The target is a ChrR-like cupin domain-containing protein from Pseudomonadota.

Target sequence: MTKYVMKNEREFKDDSAVGHAIPRAVLYDGMGFQTSVVRMYKGQDLGMHRHDSWVQVFVLSGRLHCSIEDRECGPGDYYCVEPGDEHREIGLEDNTDILLIKALPNIQYQVEPQPV

Starting nanobody, numbered sequentially along its chain: QVQLQESGGGLVQAGGSLRLSCAVSGIIFRDAILYWYRQAPGKQRELVAIITIDGGTFYADSAKGRFTISRDNTKNTVYLQMDNLKPEDTAVYYCNAYWAKRGYWGQGTQVTVSS

Computed backbone of the complex, before any changes:
């Protein structure tokens, strides 16, 4: 069964799972995984976090810094995050769009200092 | 046991300067990425600056041109030089180290900029 979400059909909604409201457009959710596009702005911080399942990232536009191996990633670059690896992504440009593919279920845990 | 200890915060007049330090122990410091964050009252924590393993830097727009992140691998210390301070820079400043696939936070140091 073929599913299409054309670029102009993406429905971005705020997703606060990683600390700040981050625009996210779900493209597909089922069959043991979820595919979405996340939009980062310059300086946007996804927060120190970890997942209990695989996450794959493909950069569609812009640039980000990923703490794993201290990498800057731009359009066409790919990485995946092993379950349990703490990491953080920082947007280095406005309109930094990434394709996220998450194995499901996928619980995300934030790692933050305690509030005063 | 990994420890991060910030120091150098305090009260300063607008237009003044402060230098924050963060001493780190319990990791291989030269292999860590170092970050400065800040959190103002009633606001979410925000990135201020990154210094990479090889010394590359990135600054949030609010810090660019006024703040300088640096590291001294012989002293296991990361610094934030803050110049031309403004009241909106008032916040608790935190250092963070990413090493061996884990992030570690300091307890923060208060910076207060009076008008």
């Amino acid at each position: 069964m073929t599913k299409y979400v054309m670029k102009n059909e993406r429905e971005f909604k705020d997703d606060s799972a990683v600390g700040h409201a981050i625009p996210r457009a779900v493209l597909y959710d089922g069959m043991g995984f979820q595919t979405s596009v996340v939009r980062m702005y310059k300086g946007q911080d996804l927060g120190m976090h970890r997942h209990d399942s695989w996450v794959q990232v493909f950069v569609l536009s812009g640039r980000l810094h990923c703490s794993i191996e201290d990498r800057e990633c731009g359009p066409g670059d790919y990485y995946c995050v092993e379950p349990g690896d703490e990491h953080r992504e920082i947007g280095l440009e406005d309109n930094t769009d990434i394709l996220l593919i998450k194995a499901l279920p996928n619980i995300q845990y934030q790692v933050e200092p305690q509030p005063v | 046991q990994v420890q991060l200890q910030e120091s150098g915060g305090g009260l300063v007049q607008a237009g003044g300067s402060l230098r924050l330090s963060c001493a780190v122990s319990g990791i291989i410091f030269r292999d860590a990425i170092l970050y400065w964050y800040r959190q103002a009252p009633g606001k979410q924590r925000e990135l201020v600056a990154i210094i990479t393993i090889d010394g590359g830097t990135f600054y949030a727009d609010s810090a660019k041109g006024r703040f300088t992140i640096s590291r001294d691998n012989t002293k296991n210390t990361v610094y934030l030089q803050m110049d031309n301070l403004k009241p909106e820079d008032t916040a608790v400043y935190y250092c963070n180290a990413y090493w061996a696939k884990r992030g570690y936070w300091g307890q923060g140091t208060q910076v207060t900029v009076s008008s």

Every structure and binding effect here is a computed prediction, not a measurement.

## Candidate 1: I53R

Does I53R, in the binder's CDR2, reduce affinity for the target?

Prediction: No, it leaves it about as it is. I53 rests against the target's D70 and hydrogen-bonds to it through the backbone. Arginine keeps these contacts, adding a salt bridge to D70 and a hydrogen bond to the backbone of target E69. The cost of ordering and desolvating a long, charged side chain may offset the additions. The starting design remains our reference, the best design so far.

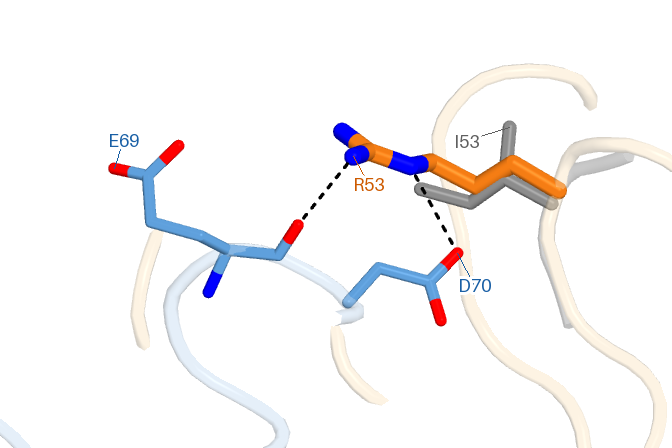
I53R, with the old side chain in gray, the new one in orange, and target residues E69 and D70 in blue. The close-ups each come from a single predicted structure, whose polar contacts are dashed; the text counts only contacts that most of the models share.

## Candidate 2: Y98W

Does the Y98W variant, mutated in CDR3, outperform the reference at binding?

Prediction: No, it underperforms badly. Y98 nestles among the target's M48, S67, I68, E86 and H87, and hydrogen-bonds to the E86 backbone. With tryptophan, the binder cannot be placed reliably on the target. The larger ring may be unable to fit while preserving that bond.

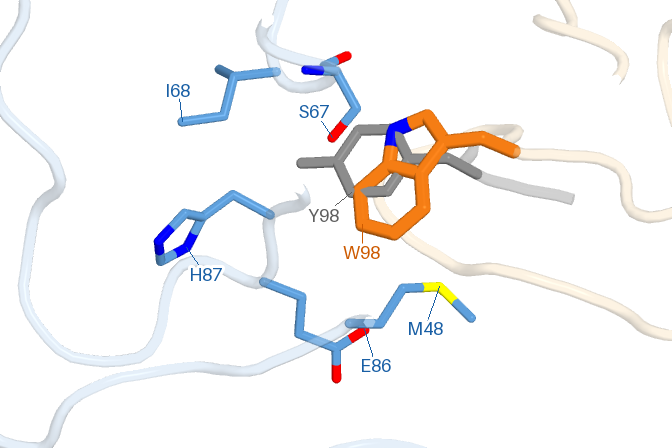
Y98W among target residues M48, S67, I68, E86 and H87.

## Candidate 3: Y35F

Would you expect Y35F, in CDR1, to damage binding?

Prediction: It does; binding suffers greatly. Y35 lies against the target's R88. Phenylalanine, which lacks only the hydroxyl, keeps that contact and also reaches target I90, while the binder's K101 picks up target I68. These contacts do not explain the loss.

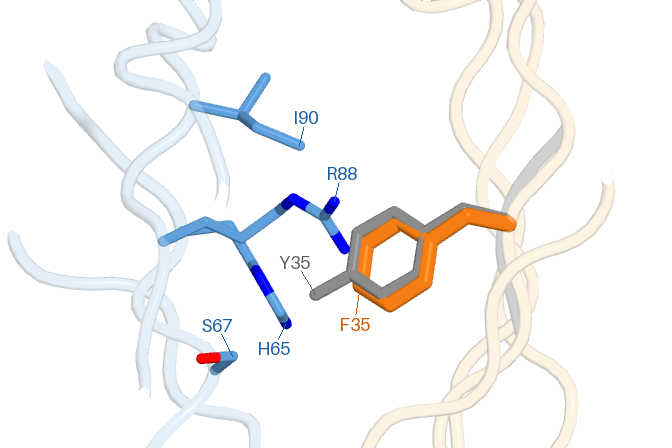
Y35F with target residues H65, S67, R88 and I90.

## Candidate 4: F58A

Can you tell me whether F58A, in CDR2, makes the nanobody bind less or more avidly than the reference?

Prediction: Far less avidly. The F58 ring covers the target's K42, G43 and L92, whereas alanine only grazes L92. A methyl group is probably too small to bury this surface.

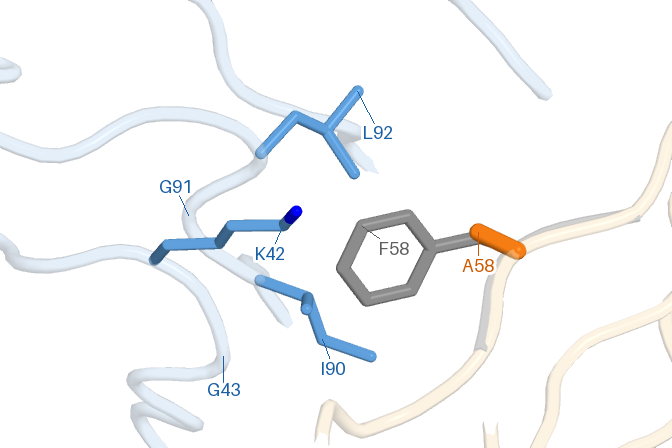
F58A with target residues K42, G43, I90, G91 and L92.

## Candidate 5: Y35R

Say we put Y35R into CDR1. Gain, loss, or no real change in binding?

Prediction: A large loss. Tyrosine leans on the target's R88, but the arginine variant yields no dependable bound structure, so we have no new contacts to read. Repulsion between the new positive charge and R88 is a plausible cause.

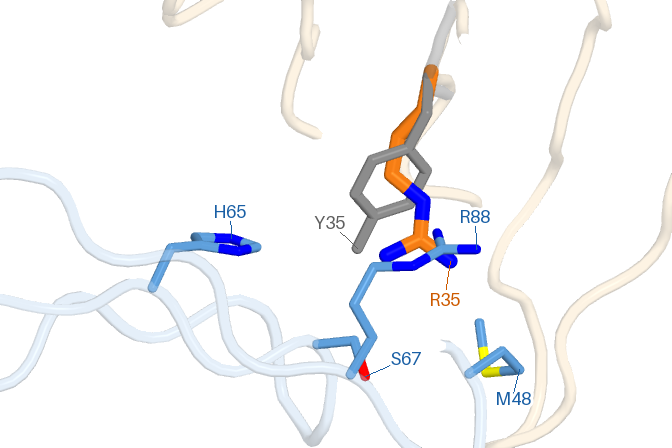
Y35R, overlaid on the reference pose, with target residues M48, H65, S67 and R88.

## Candidate 6: Y98F

Does Y98F, in CDR3, lower the binder's affinity?

Prediction: Yes, it lowers it. Phenylalanine touches the same target residues as tyrosine: M48, S67, I68, E86 and H87. Without the hydroxyl, however, it cannot hydrogen-bond to the E86 backbone. Since the packing survives, that bond is the likely source of the difference.

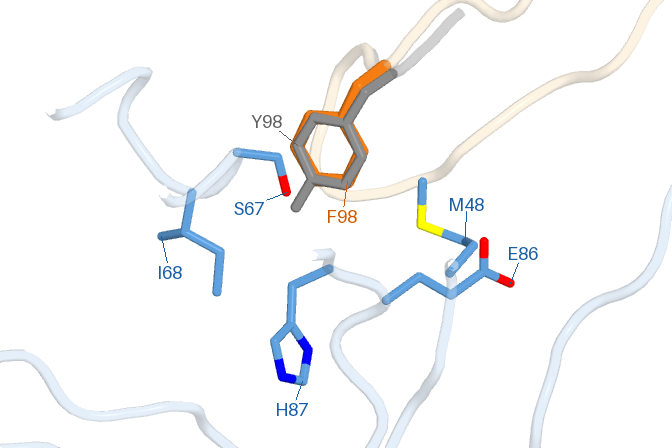
Y98F among target residues M48, S67, I68, E86 and H87.

## Candidate 7: F58G

Does a CDR2 carrying F58G give better binding than the reference?

Prediction: No, it underperforms. Glycine gives up the ring's hold on target K42, G43 and L92 and makes no lasting contact itself. The binder's I33, I50 and D61 also lose their packing against target H65, I90 and K42, respectively. The missing ring again seems responsible, though the contacts do not tell us why glycine costs less than alanine.

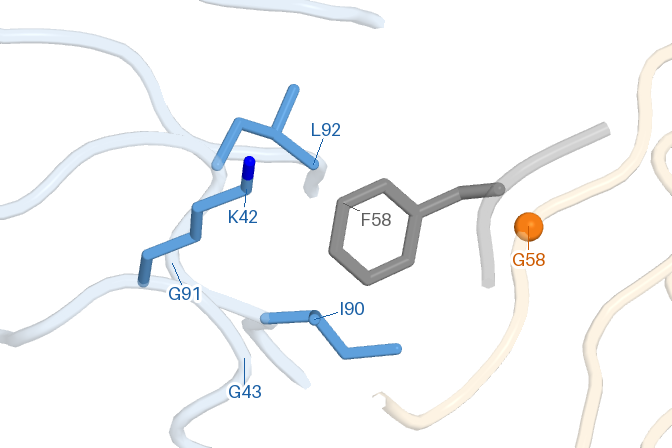
F58G with target residues K42, G43, I90, G91 and L92.

## Candidate 8: Y35Q

In your assessment, does Y35Q in CDR1 harm binding?

Prediction: It does; binding suffers severely. A flexible, neutral amide replaces the ring beside target R88, and no trustworthy binding arrangement emerges. Glutamine may give up the ring's packing while offering too little in return. Charge repulsion, then, cannot account for every loss here.

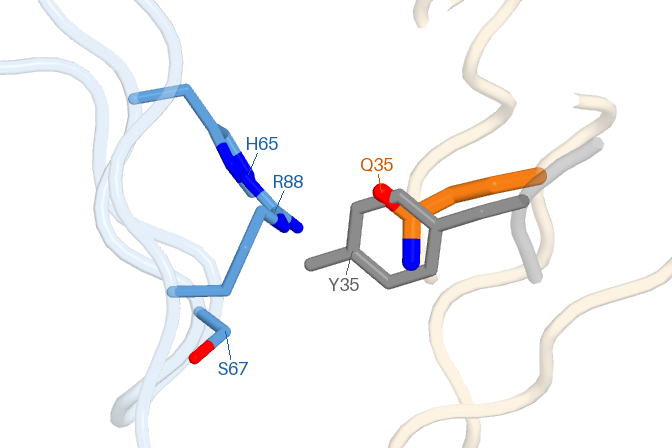
Y35Q with target residues H65, S67 and R88.

## Candidate 9: D54S

Would you say the CDR2 variant D54S binds less or more avidly than the reference?

Prediction: About equally avidly. Aspartate only brushes the target's D70, and serine does the same. Removing a negative charge near another can help, but this position seems too peripheral for it to matter. The mutation is not kept.

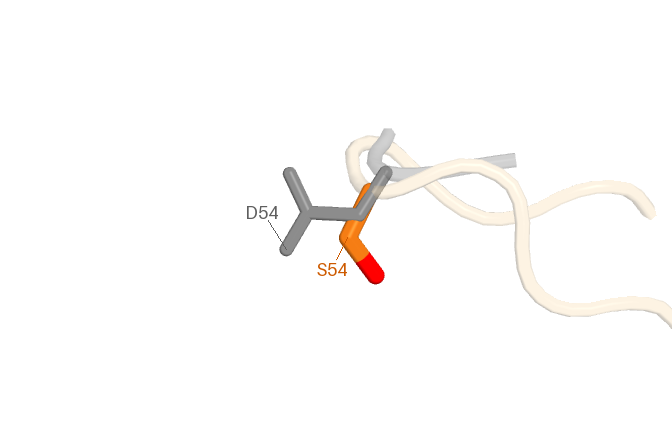
D54S, with no target residue near enough to be drawn.

## Candidate 10: Y35K

Suppose we build Y35K into CDR1. Does binding gain, lose, or hold steady?

Prediction: It loses heavily. With lysine replacing the tyrosine that meets target R88, the complex cannot be modelled with confidence. The result echoes arginine and suggests that a positive charge is unwelcome beside R88.

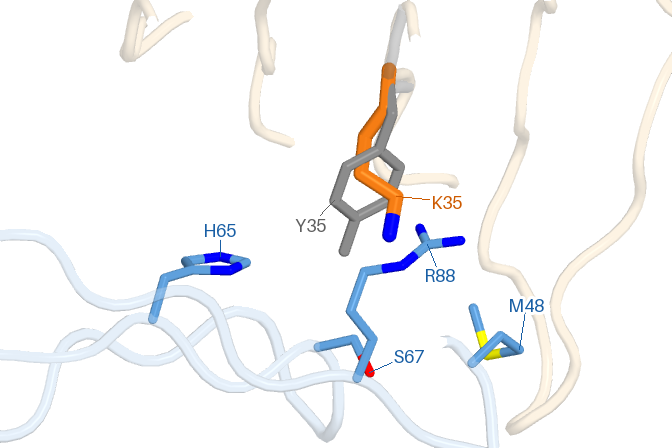
Y35K, overlaid on the reference pose, with target residues M48, H65, S67 and R88.

## Candidate 11: F58N

Does F58N, in CDR2, reduce affinity for the target?

Prediction: Yes, it reduces it. Asparagine trades the ring's contacts with target K42, G43 and L92 for a hydrogen bond to target E72, and the binder's Y35 now touches target I90. The polar bond apparently cannot replace a broad nonpolar face, so F58 stays.

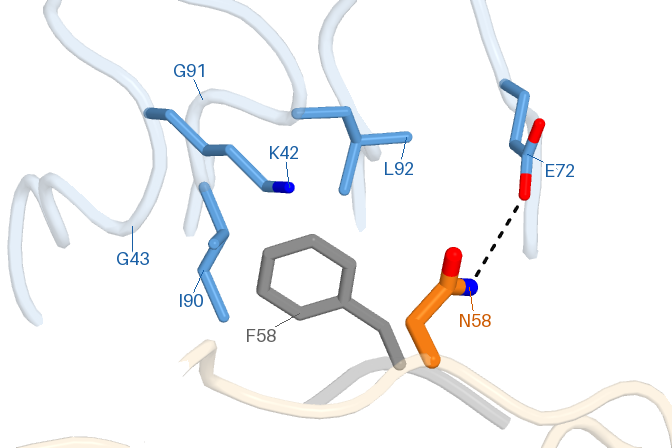
F58N with target residues including K42, G43, E72 and L92.

## Candidate 12: D31N

Does the D31N variant, altered in CDR1, outperform the reference?

Prediction: No, they perform alike. Neither aspartate nor asparagine keeps in contact with the target, which probably explains why removing the charge matters so little. The reference is still the starting design.

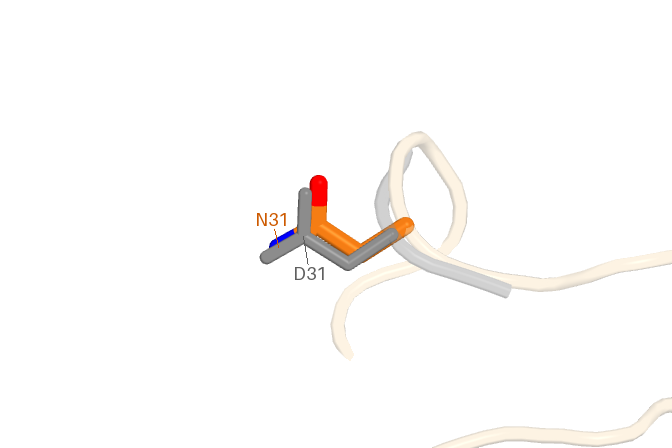
D31N, with no target residue close enough to show.

## Candidate 13: T52R

Would you judge that T52R, in CDR2, damages binding?

Prediction: It doesn't; binding improves. Threonine simply sits against the target's D70. Arginine keeps that contact, extends to target H65, hydrogen-bonds to the D70 backbone and forms salt bridges with target D70 and E72. Its reach and charge appear to suit this acidic patch: it spans both carboxylates, whereas arginine at binder position 53 pairs only with D70. This candidate becomes the reference.

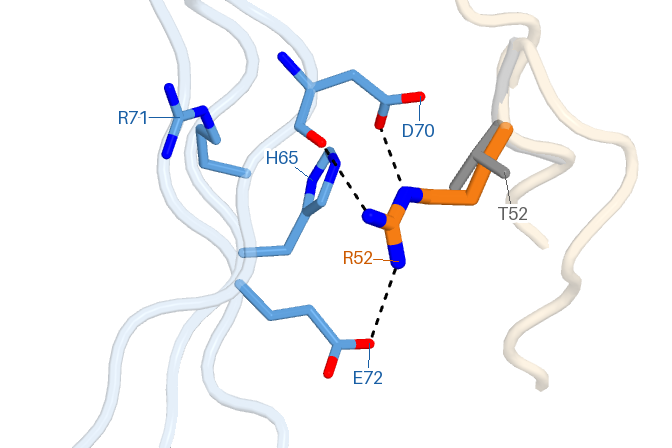
T52R with target residues H65, D70, R71 and E72.

## Candidate 14: I50F

With R52 in place, does adding I50F to CDR2 make the nanobody bind less or more avidly?

Prediction: More avidly. Isoleucine touches the target's I90, while phenylalanine lies against both I90 and H65. Nearby, the binder's Y35 gains contact with I90, and its I33 loses contact with H65. The broader ring probably fills this space more completely. I50F joins T52R in the reference.

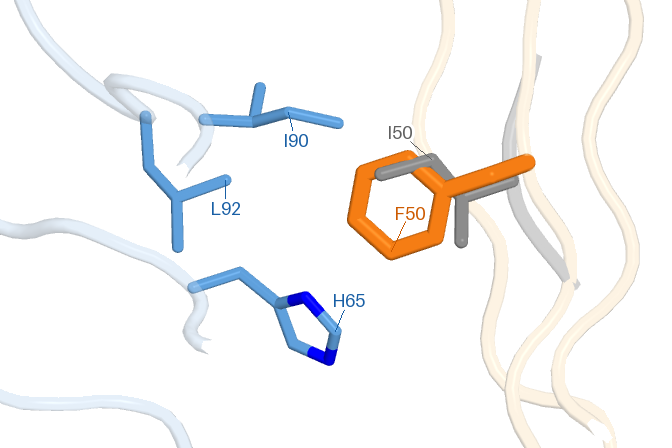
I50F with target residues H65, I90 and L92.

## Candidate 15: Y98Q

Say we introduce Y98Q into CDR3. Gain, loss, or no real change?

Prediction: No real change. Of tyrosine's packing partners on the target, glutamine retains only S67, but it hydrogen-bonds to that serine and preserves the bond to the E86 backbone. Elsewhere, binder Y35 gains packing and a hydrogen bond with target H65, and binder F50 reaches target L92. The binder's Y37, Q44 and R52 lose packing with target R88, H20 and H65, respectively.

Set beside Y98F, this suggests that the bond to E86 matters more than the ring, although the reference has since changed and the other shifts may compensate. Y98 stays.

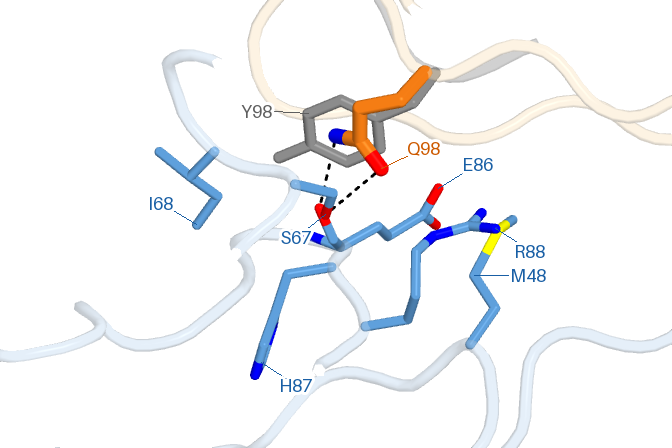
Y98Q among target residues M48, S67, I68, E86, H87 and R88.

## Candidate 16: Y35D

Does Y35D, in CDR1, reduce the binder's affinity?

Prediction: No, it raises it. Tyrosine's packing against target R88 and I90 gives way to a salt bridge with R88. The binder's F50 gains contact with target L92, and its F58 with target I90. Meanwhile, binder Y37 loses its hydrogen bonds to target D45 and R88, along with its packing against R88.

Charge complementarity is the likely reason, since the neutral and positive replacements all fare poorly. Those lack T52R and I50F, however, so the surroundings may also contribute. Y35D is carried into the reference.

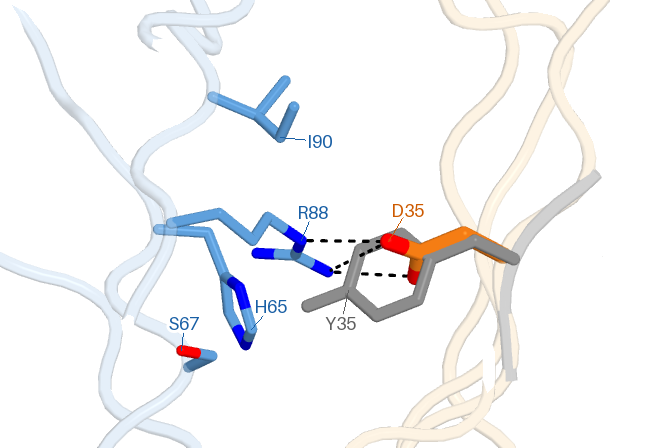
Y35D with target residues H65, S67, R88 and I90.

## Candidate 17: G103K

Does the CDR3 variant G103K bind better than the reference?

Prediction: No, it falls far behind. Glycine's backbone hydrogen-bonds to the target's E86. Lysine loses that bond and, while touching target M48, brings a positive charge close to target R88. The binder's F58, Y94 and Y98 lose contact with target I90, P113 and I68, respectively. Binder Y37 regains its bond to target D45, but binder D54 now sits near the like charge of target D70. Added bulk and repulsion probably unsettle the interface together, and G103 is retained.

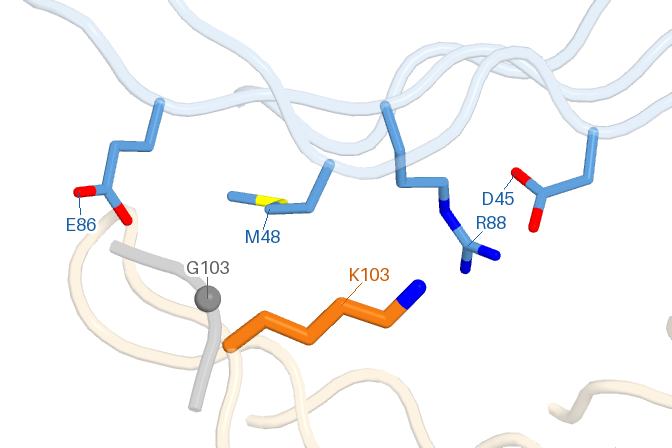
G103K with target residues D45, M48, E86 and R88.

## Candidate 18: F50I

Does F50I, which restores the original CDR2 residue at this position, damage binding?

Prediction: It does; binding suffers. Phenylalanine spans the target's H65, I90 and L92, while isoleucine reaches only I90. The ring's wider coverage appears to remain valuable with D35 in the binder, so F50 stays.

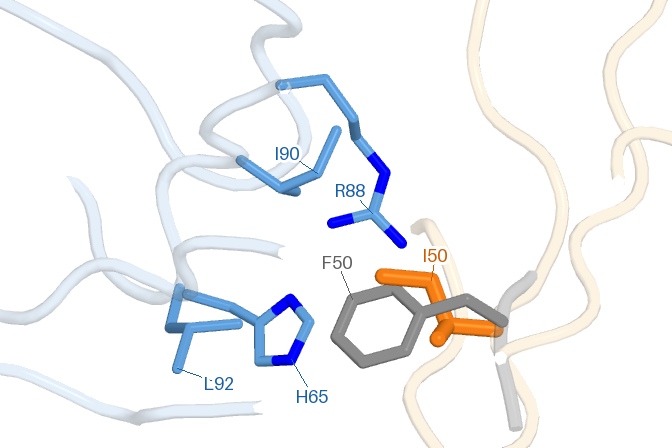
F50I with target residues H65, R88, I90 and L92.

## What this target wants

The best design overall is candidate 16, which carries Y35D, I50F and T52R. It is predicted to bind far better than the starting nanobody, and its interface is modelled with confidence.

Final sequence: QVQLQESGGGLVQAGGSLRLSCAVSGIIFRDAILDWYRQAPGKQRELVAFIRIDGGTFYADSAKGRFTISRDNTKNTVYLQMDNLKPEDTAVYYCNAYWAKRGYWGQGTQVTVSS

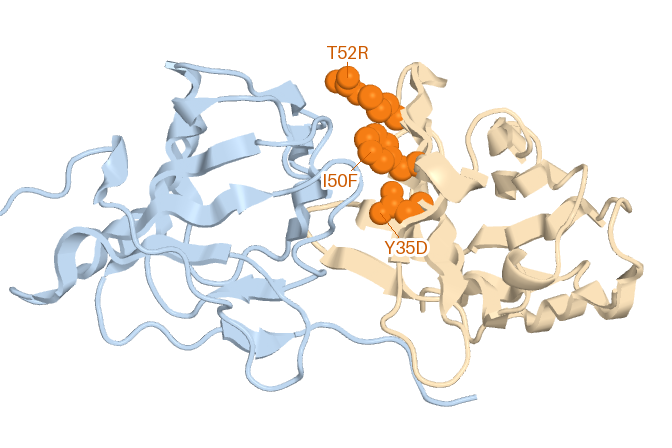
The whole final complex, with the target in pale blue, the binder in pale orange, and the side chains from Y35D, I50F and T52R as orange spheres.

The predictions favor well-placed opposite charges: an aspartate at binder position 35 facing target R88, and an arginine at 52 spanning target D70 and E72. They also favor aromatic rings at binder positions 50 and 58, which share the target's nonpolar I90 and L92 and extend to H65 and K42, respectively.

In CDR3, they favor hydrogen bonds to target E86: one to its backbone from a side chain at 98, either tyrosine or glutamine, and one from the backbone of glycine at 103. Salt bridges from the binder's R45, D61 and K101 to the target's E112, K42 and D85 also appear in the modelled interface, though no candidate tests them.

The predictions disfavor positive charge near target R88, the neutral replacements tried at binder position 35, smaller side chains at 50 or 58, and a residue at 98 that is oversized or cannot donate a hydrogen bond. The mutations tried at binder positions 31, 53 and 54 make little predicted difference, even where they add contacts.